# Substitutions in a minibinder against a putative transcriptional regulator

The target is a putative transcriptional regulator from Eubacteriales.

Target sequence: MMGEREKQYSGLISYQKLFEMMELRKVKKIDLRNKFNISPTIVRRLSNNENVSVDTIMYLCEILACQPGDLMEYIPESDISE

Starting minibinder, 63 residues: MEIFIEIEGYVLQFIYDPEENIYYVGFEDPKGNDVYIPFYDEKEAIDKFIEFYKLLLEFVKQQ

Co-folded model of the target and the binder:
């Protein structure tokens, strides 16, 4: 049996741009949950820069009328301040 | 089970992440700043949620 796989990457995807876009569009986190029916677990993951599906990203692009690159940014490990 | 309570722009949440099997008690202020406290035990998370709900009610009354 092969050993457990370790992740192959050391950086993260930041969703800070998503929340900035939401501010510009006057969309609150509560709207994502209540108006747009995005699960609370997914909203928590976004707030904590954790994994979400590409389907979620597509839906956010529709809600916010933008492109995936407007919502997310890859942050290399060398640039992570915390 | 997931629970959401909004009082005066504050949001208190009890949520479960099935991929991690972790429960979270989440608190969110009117500006959307949030914090999530993880629990591995559902009963412990529920007890903490109830505790924070009582504190939130008292906080709102004192305003």

All structures and outcomes here come from computational prediction, with nothing measured at the bench.

## 1. E6→V + I15→F + D17→W

The design with E6→V + I15→F + D17→W scores far below the starting sequence, which remains the current lead. In the lead, binder E6 on strand 1 rests against target I30, and binder I15 on strand 2 lies against target P40 and R44. Binder D17, also on strand 2, touches target T41 and forms salt bridges with R44 and R45, although it sits near the target's like-charged E50.

The variant cannot be placed reliably on the target, so its contacts are unknown. Losing an acid beside two arginines while adding two bulky rings is a plausible cause, but the three effects cannot be separated.

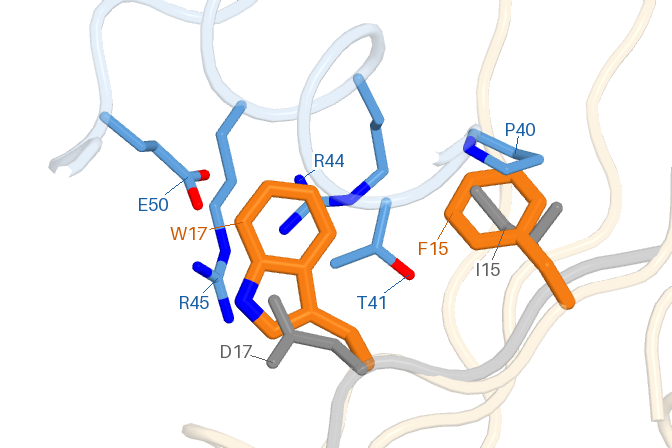
Binder D17→W and I15→F overlaid on the earlier design's pose near target P40, T41, R44, R45 and E50, with old side chains in gray, new ones in orange and target residues in blue. Each close-up shows one of several predicted models, with close polar atoms joined by dashes; the text goes by what most predictions agree on, which may be fewer bonds.

## 2. I15→Q

On its own, I15→Q scores far below the current lead and is dropped. The binder's isoleucine offers a compact hydrophobic surface to target P40 and R44, and with glutamine there is no dependable bound model. A polar amide is probably a poor partner for a proline ring and the carbon stem of an arginine. Glutamine also lacks the β-branching that suits isoleucine to a strand.

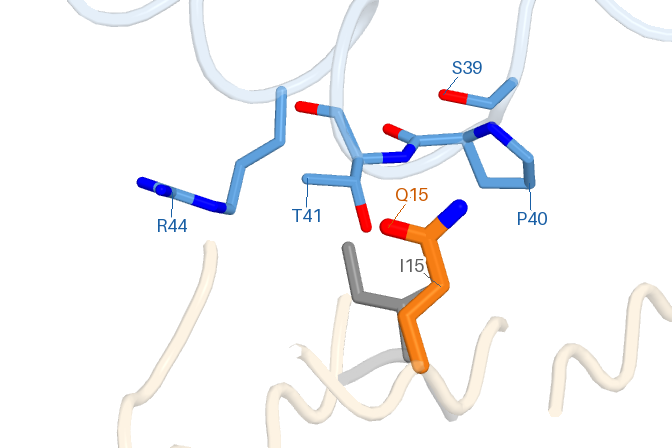
Binder I15→Q overlaid on the earlier pose, with target S39, P40, T41 and R44.

## 3. I15→L + D17→R + Y36→D

Combining I15→L + D17→R + Y36→D gives a design that scores far below the current lead, so the starting sequence stays. All three original binder residues meet target R44: I15 and the strand 4 residue Y36 through packing, D17 through a salt bridge.

The prediction settles on no clear arrangement for the variant. Arginine at binder position 17 would face target R44 and R45 with the same charge, aspartate at 36 removes an aromatic surface, and leucine reshapes the contact at 15. Charge reversal is an obvious suspect, though it is not tested alone.

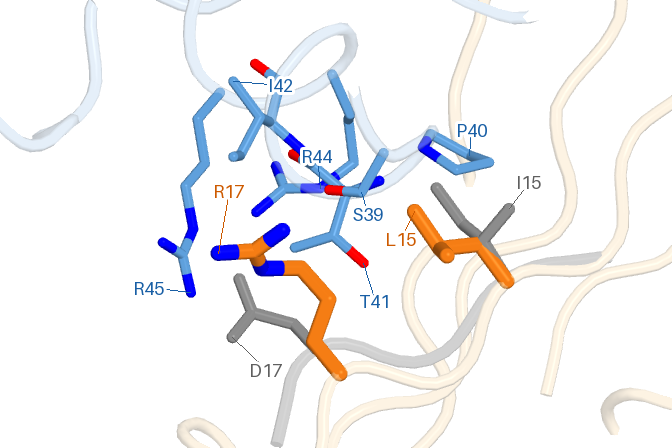
Binder D17→R and I15→L superimposed on the earlier pose, beside target S39, P40, T41, I42, R44 and R45.

## 4. E20→D

E20→D scores above the starting sequence, and this design becomes the current lead. Binder position 20 lies in a loop close to target E50, and the two negative charges remain neighbours after the substitution. Elsewhere, binder I15 gains contact with target T41, while binder Y16 loses its backbone hydrogen bond to T41 and binder E19 loses its salt bridge to target R45.

The shorter acid may let the loop settle differently, but these mixed contact changes do not explain the gain.

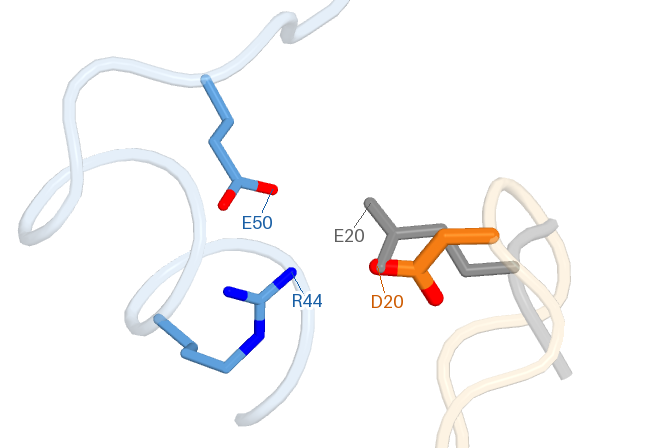
Binder E20→D with target R44 and E50.

## 5. Q13→M

With Q13→M, the design scores far below the current lead and is set aside. Binder Q13, on strand 2, only grazes target R33 and P40, whereas methionine lies more fully against R33. Binder D20 also ceases to sit close to target E50.

Added packing and one less like-charge pairing would ordinarily look helpful, so the contacts leave the result in this sequence background unexplained.

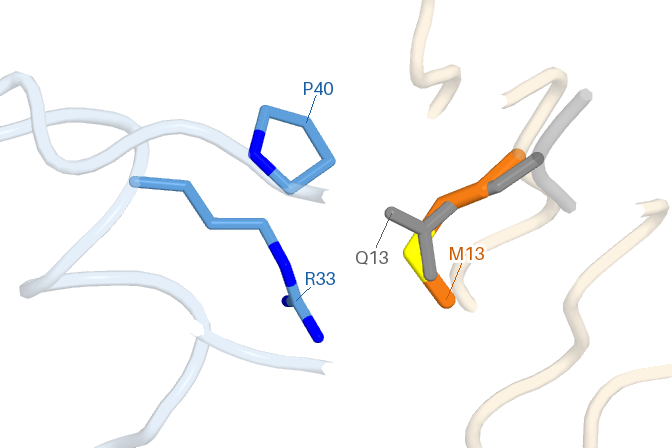
Binder Q13→M beside target R33 and P40.

## 6. E6→L + E19→L + E28→R

The triple substitution E6→L + E19→L + E28→R scores far below the current lead and is not kept. In the lead, binder E6 touches target I30, and the binder's loop residue E19 rests against target R45. Binder E28, on strand 3, lies along target K29 and forms a salt bridge with target R33.

No trustworthy complex emerges for the variant. Removing three acids and adding a base makes the binder considerably less negative, which probably suits this lysine- and arginine-rich surface poorly. No single substitution can be assigned the loss.

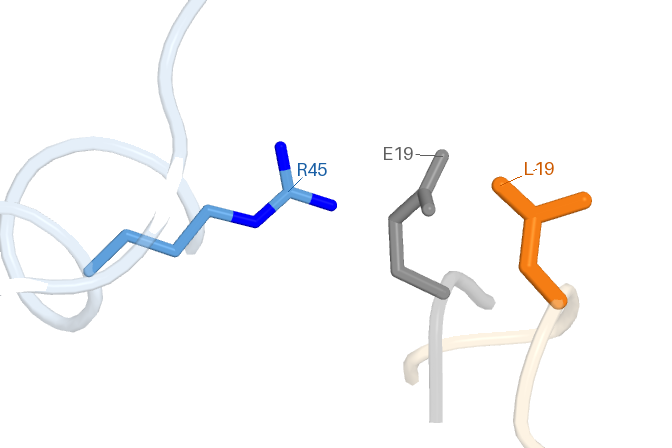
Binder E19→L overlaid on the earlier pose, next to target R45.

## 7. E2→N

E2→N scores far below the current lead, which keeps its glutamate. Binder E2 sits in the loop at the N-terminus and hydrogen-bonds to target T41. With asparagine, the binder's placement becomes uncertain.

Asparagine can also form hydrogen bonds, but it is shorter and neutral. The result suggests that this position needs the reach of glutamate, its charge, or both.

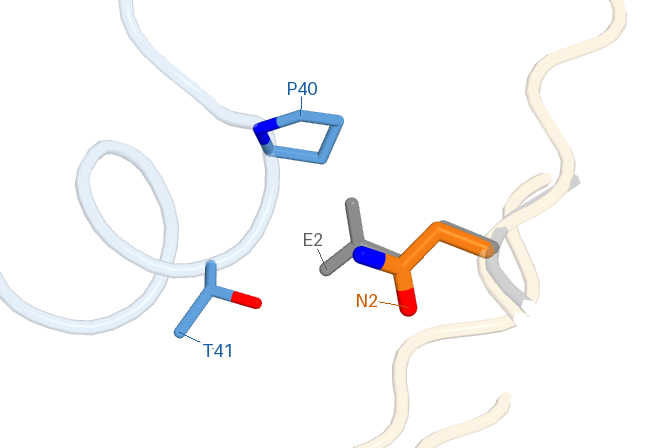
Binder E2→N mapped onto the earlier pose, with target P40 and T41.

## 8. E28→D

The E28→D design scores below the current lead and is not carried forward. The binder's glutamate lies against target K29 while reaching target R33 for a salt bridge. Aspartate, one methylene shorter, forms a salt bridge with K29 instead and gives up both earlier interactions. The backbone hydrogen bond from binder G32 to target K29 also disappears.

Keeping the charge is therefore not enough. The new ion pair apparently fails to make up for the contacts that a longer side chain supports.

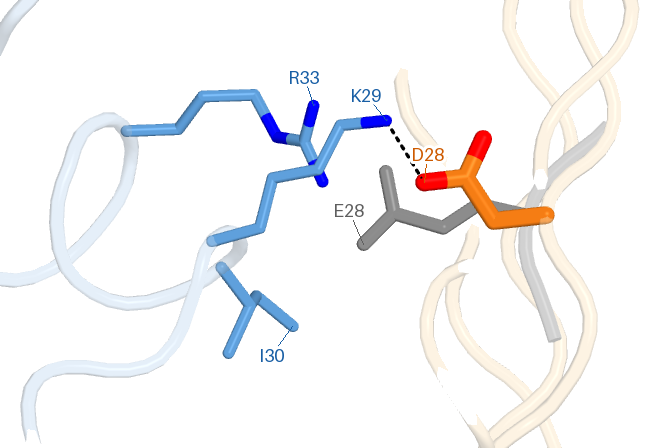
Binder E28→D among target K29, I30 and R33.

## 9. Y16→Q + E19→K + Y24→E

Together, Y16→Q + E19→K + Y24→E score below the current lead, and none is retained. Binder Y16 on strand 2 brushes target T41, while glutamine makes no lasting contact. Binder E19 rests against target R45, which the replacement lysine hardly reaches. On strand 3, glutamate at binder position 24 preserves the tyrosine's packing against target R44 and adds a salt bridge to it. Elsewhere, binder E2 gains packing against target T41, and binder F4 loses contact with target I30.

A lysine near an arginine, or the loss of two aromatic strand residues, may outweigh the added salt bridge. Their individual contributions remain unresolved.

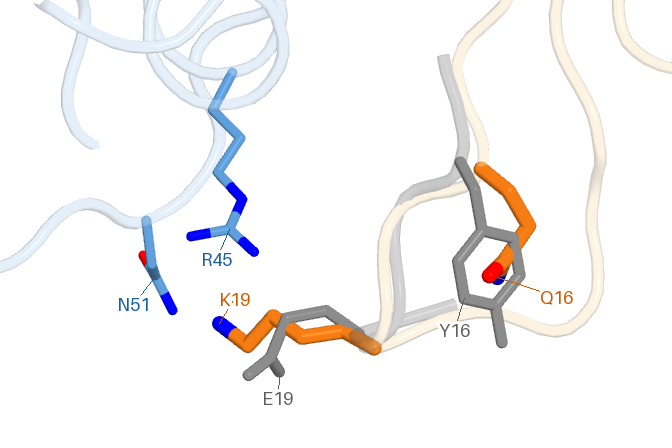
Binder E19→K and Y16→Q with target R45 and N51.

## 10. D17→Y

The single substitution D17→Y scores far below the current lead, so aspartate stays. Binder D17 touches target T41 and pairs with both R44 and R45, and the tyrosine variant has no reliable bound geometry.

This design isolates position 17, which designs 1 and 3 change only in combination. A small carboxylate seems well matched to the two target arginines, whereas a large neutral ring cannot form the salt bridges and may crowd the site. Any relief of repulsion from target E50 appears insufficient to compensate.

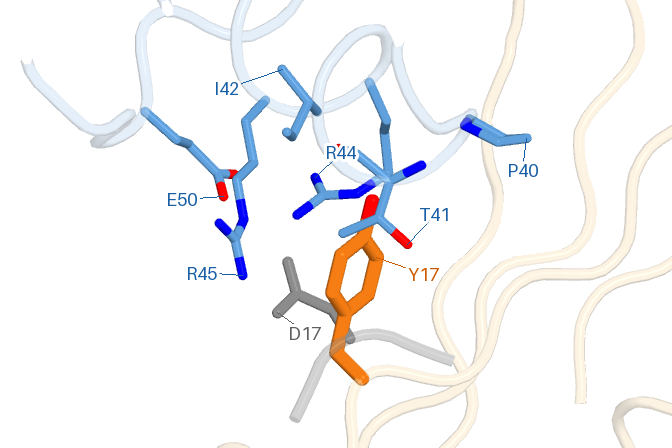
Binder D17→Y overlaid on the earlier pose, among target P40, T41, I42, R44, R45 and E50.

## 11. E2→L + D17→Q + D34→N

The design carrying E2→L + D17→Q + D34→N scores far below the current lead and is discarded. In the lead, binder E2 hydrogen-bonds to target T41, and binder D17 bridges target R44 and R45. Binder D34, on strand 4, forms a salt bridge with target K29 and a hydrogen bond with target S47.

The variant's position on the target is unresolved. Its amides could still form hydrogen bonds, but all three negative charges are gone, which probably matters on this basic surface. Since positions 2 and 17 are each sensitive alone, the result says little about D34 itself.

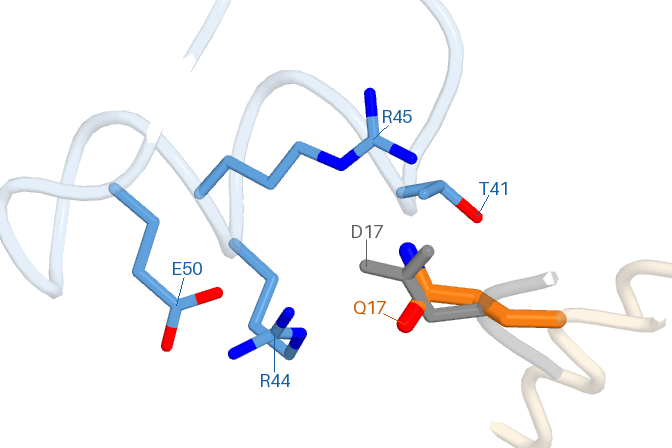
Binder D17→Q superimposed on the earlier pose, with target T41, R44, R45 and E50.

## 12. E28→M

E28→M scores above the current lead and is carried forward alongside E20→D. Methionine keeps the binder's packing against target K29 but gives up the glutamate's salt bridge to target R33, so that ion pair is dispensable in the predictions.

Read with design 8, this suggests that position 28 benefits more from length and nonpolar surface than from charge. Lysine has a long hydrocarbon stem beneath its charged tip, and a flexible methionine can lie along it.

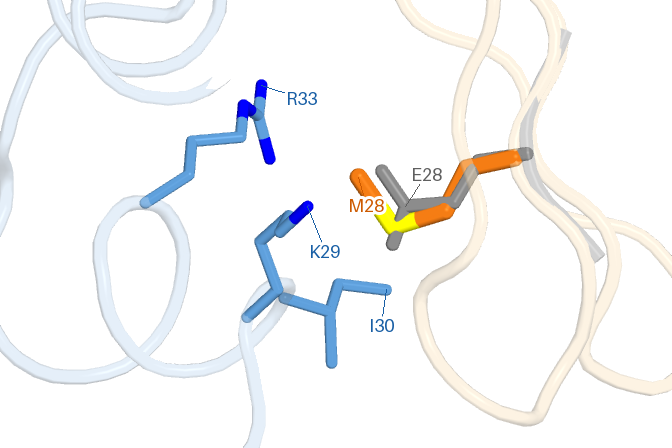
Binder E28→M beside target K29, I30 and R33.

## 13. E2→K

With E2→K, the design scores far below the current lead, and E2 is retained. The binder's glutamate hydrogen-bonds to target T41, while the lysine variant yields no well-defined complex.

Lysine is long enough to reach, but it reverses the charge and its tip cannot accept a hydrogen bond. Together with the asparagine result, this points to a preference for the carboxylate, perhaps partly because the wider target surface is positive.

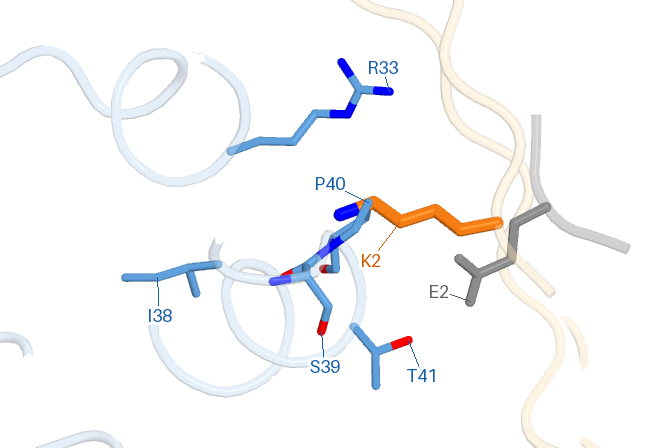
Binder E2→K overlaid on the earlier pose, near target R33, I38, S39, P40 and T41.

## 14. G32→Y

G32→Y scores far below the current lead and is dropped. Binder G32, on strand 4, hydrogen-bonds to target K29 through its backbone. With tyrosine, the predicted placement is too uncertain to read contacts from.

A backbone contact can still depend on residue identity. Glycine permits close approach and backbone angles that other residues disfavor, so a large ring may obstruct the target or distort the binder locally.

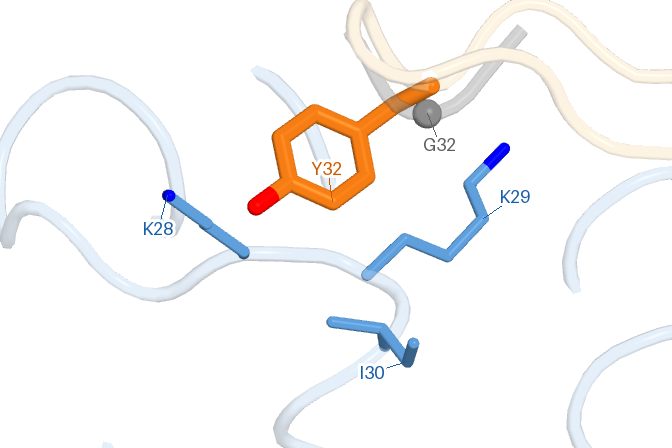
Binder G32→Y mapped onto the earlier pose, with target K28, K29 and I30.

## 15. M28→V

The M28→V design scores far below the current lead, so methionine stays. Binder M28 lies against target K29, whereas valine makes no persistent contact with the target.

Valine is hydrophobic and generally comfortable in a strand, but it appears too short here. The residues compared singly at this position fit one reading: the longer methionine and glutamate can pack along target K29, while the shorter aspartate and valine cannot.

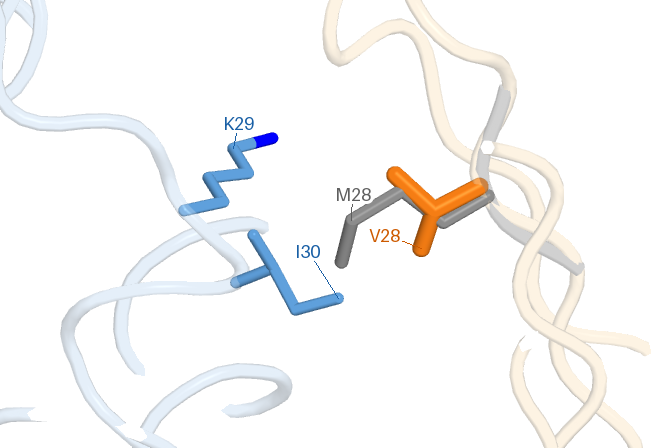
Binder M28→V with target K29 and I30.

## 16. I15→Y

Introducing I15→Y gives a design that scores far below the current lead and is not kept. Tyrosine touches target P40 and T41, just as the binder's isoleucine does. The differences appear elsewhere: binder E2 loses its hydrogen bond to target T41, binder E6 leaves target I30, and binder D17 is no longer close to target E50.

The larger ring may shift the binder's sheet enough to disturb other contacts. A substitution can thus keep its own partners while fitting the whole interface less well.

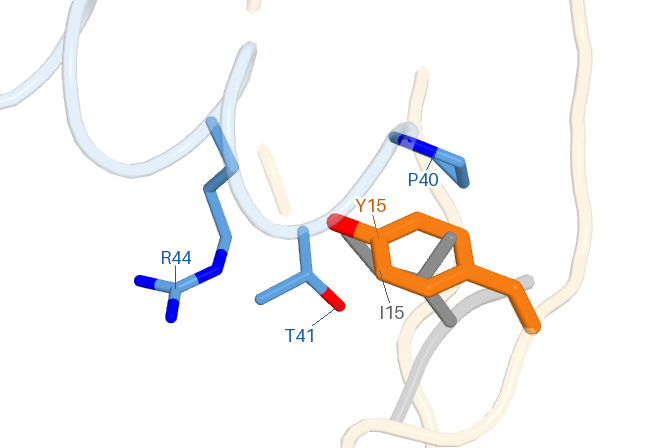
Binder I15→Y beside target P40, T41 and R44.

## 17. Y36→E

Y36→E scores far below the current lead, which keeps its tyrosine. Binder Y36 rests against target R44, and no convincing bound arrangement is predicted with glutamate.

An acid near an arginine might seem attractive, but an aromatic ring provides a broad surface for the arginine to lie on, and that is probably what this position supplies. The aspartate in design 3 is consistent with this reading. Extra negative charge does not help everywhere on a basic target.

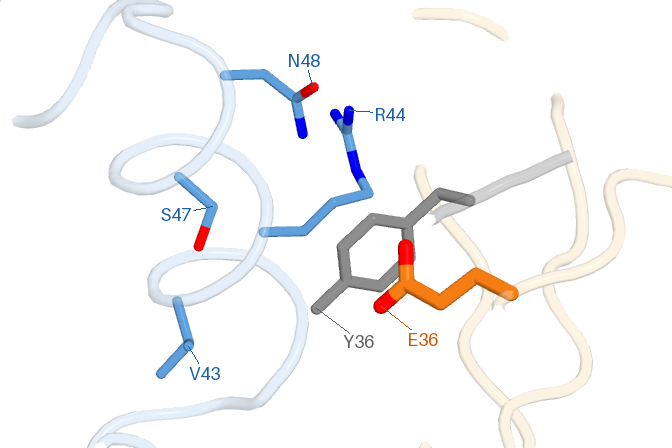
Binder Y36→E overlaid on the earlier pose, with target V43, R44, S47 and N48.

## 18. Q13→M + I22→R + I46→M

The combination Q13→M + I22→R + I46→M scores above the current lead, and all three substitutions are carried forward. At binder position 13, glutamine and methionine alike only skim target P40. Binder positions 22, on strand 3, and 46, on helix 1, have no sustained target contact before or after. The contact gained is between binder F4, on strand 1, and target P40.

An indirect adjustment of the binder's fold or seating is possible, but no one substitution can take the credit. Q13→M alone scores far below the lead in design 5, so its effect may depend on its two companions or on M28, or the companions may simply outweigh it.

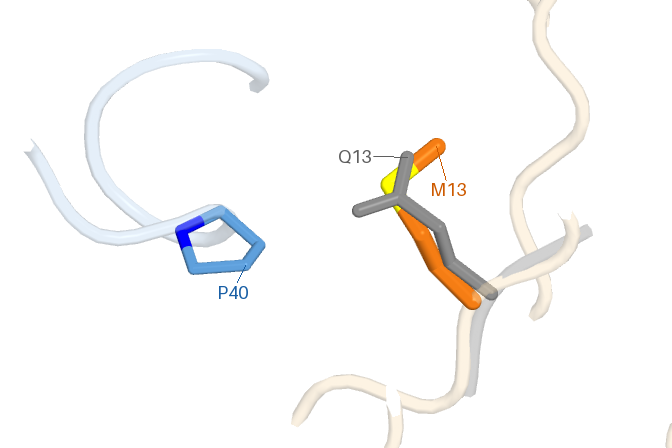
Binder Q13→M next to target P40.

## 19. E6→V + Y16→S + Y24→W

With E6→V + Y16→S + Y24→W, the design scores below the current lead, which stands unchanged. Valine at binder position 6 keeps the contact with target I30 but loses the glutamate's hydrogen bond to target N34. Binder Y16 makes a backbone hydrogen bond to target T41, which serine only lightly touches. Tryptophan at binder position 24 lies against target R44 as tyrosine does, and binder E2 gains a hydrogen bond to the backbone of target T41.

The two lost hydrogen bonds may outweigh the new one, although the substitutions are not tested separately.

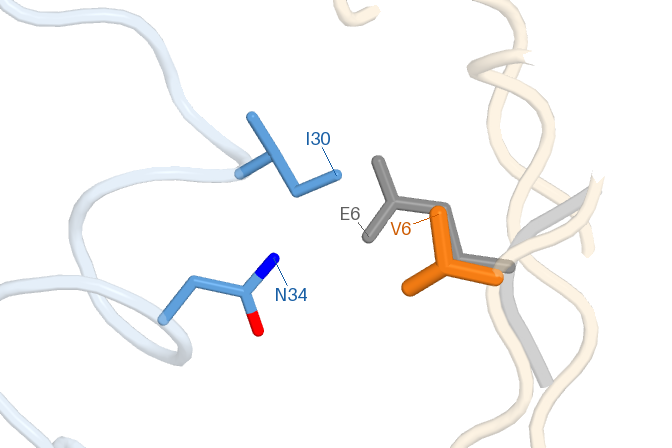
Binder E6→V with target I30 and N34.

## The final design and what the target favors

The best design overall is design 18, which scores far above the starting sequence and carries Q13→M + E20→D + I22→R + E28→M + I46→M. Its interface is predicted with confidence.

Final sequence: MEIFIEIEGYVLMFIYDPEDNRYYVGFMDPKGNDVYIPFYDEKEAMDKFIEFYKLLLEFVKQQ

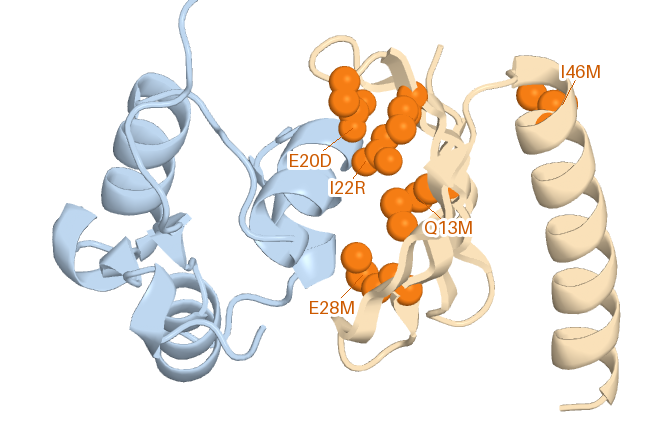
The whole final complex, with the target in pale blue, the binder in pale orange and side chains that differ from the start as orange spheres.

The predictions favor a binder sheet that meets the target's basic, helical surface with well-placed acids and closely fitted packing. Around target P40, T41, R44 and R45, they favor a small acid at binder position 17, a compact hydrophobic isoleucine at 15, an aromatic ring at 36 and glutamate at 2. In the final model, binder E2 lies against target P40, so its value may extend beyond the hydrogen bond seen earlier. Around target K29, they favor a long, flexible methionine at binder position 28 and glycine at 32. In the loop near target E50, aspartate is preferred to glutamate at binder position 20.

Other modelled contacts look worth preserving, though no single substitution tests them. Binder F4, E6 and V11 gather around target I30, and the backbone of binder Y16 bonds to target T41. Binder Y24 and E19 rest against target R44 and R45 respectively, while binder D34 links target K29 and S47.

The predictions disfavor removing or reversing the charge at binder positions 2 and 17, polar or bulky replacements at 15, short side chains at 28, a large ring at 32 and an acid at 36. An added salt bridge does not by itself improve predicted binding: this target's lysine and arginines appear to serve as packing surfaces as well as charges.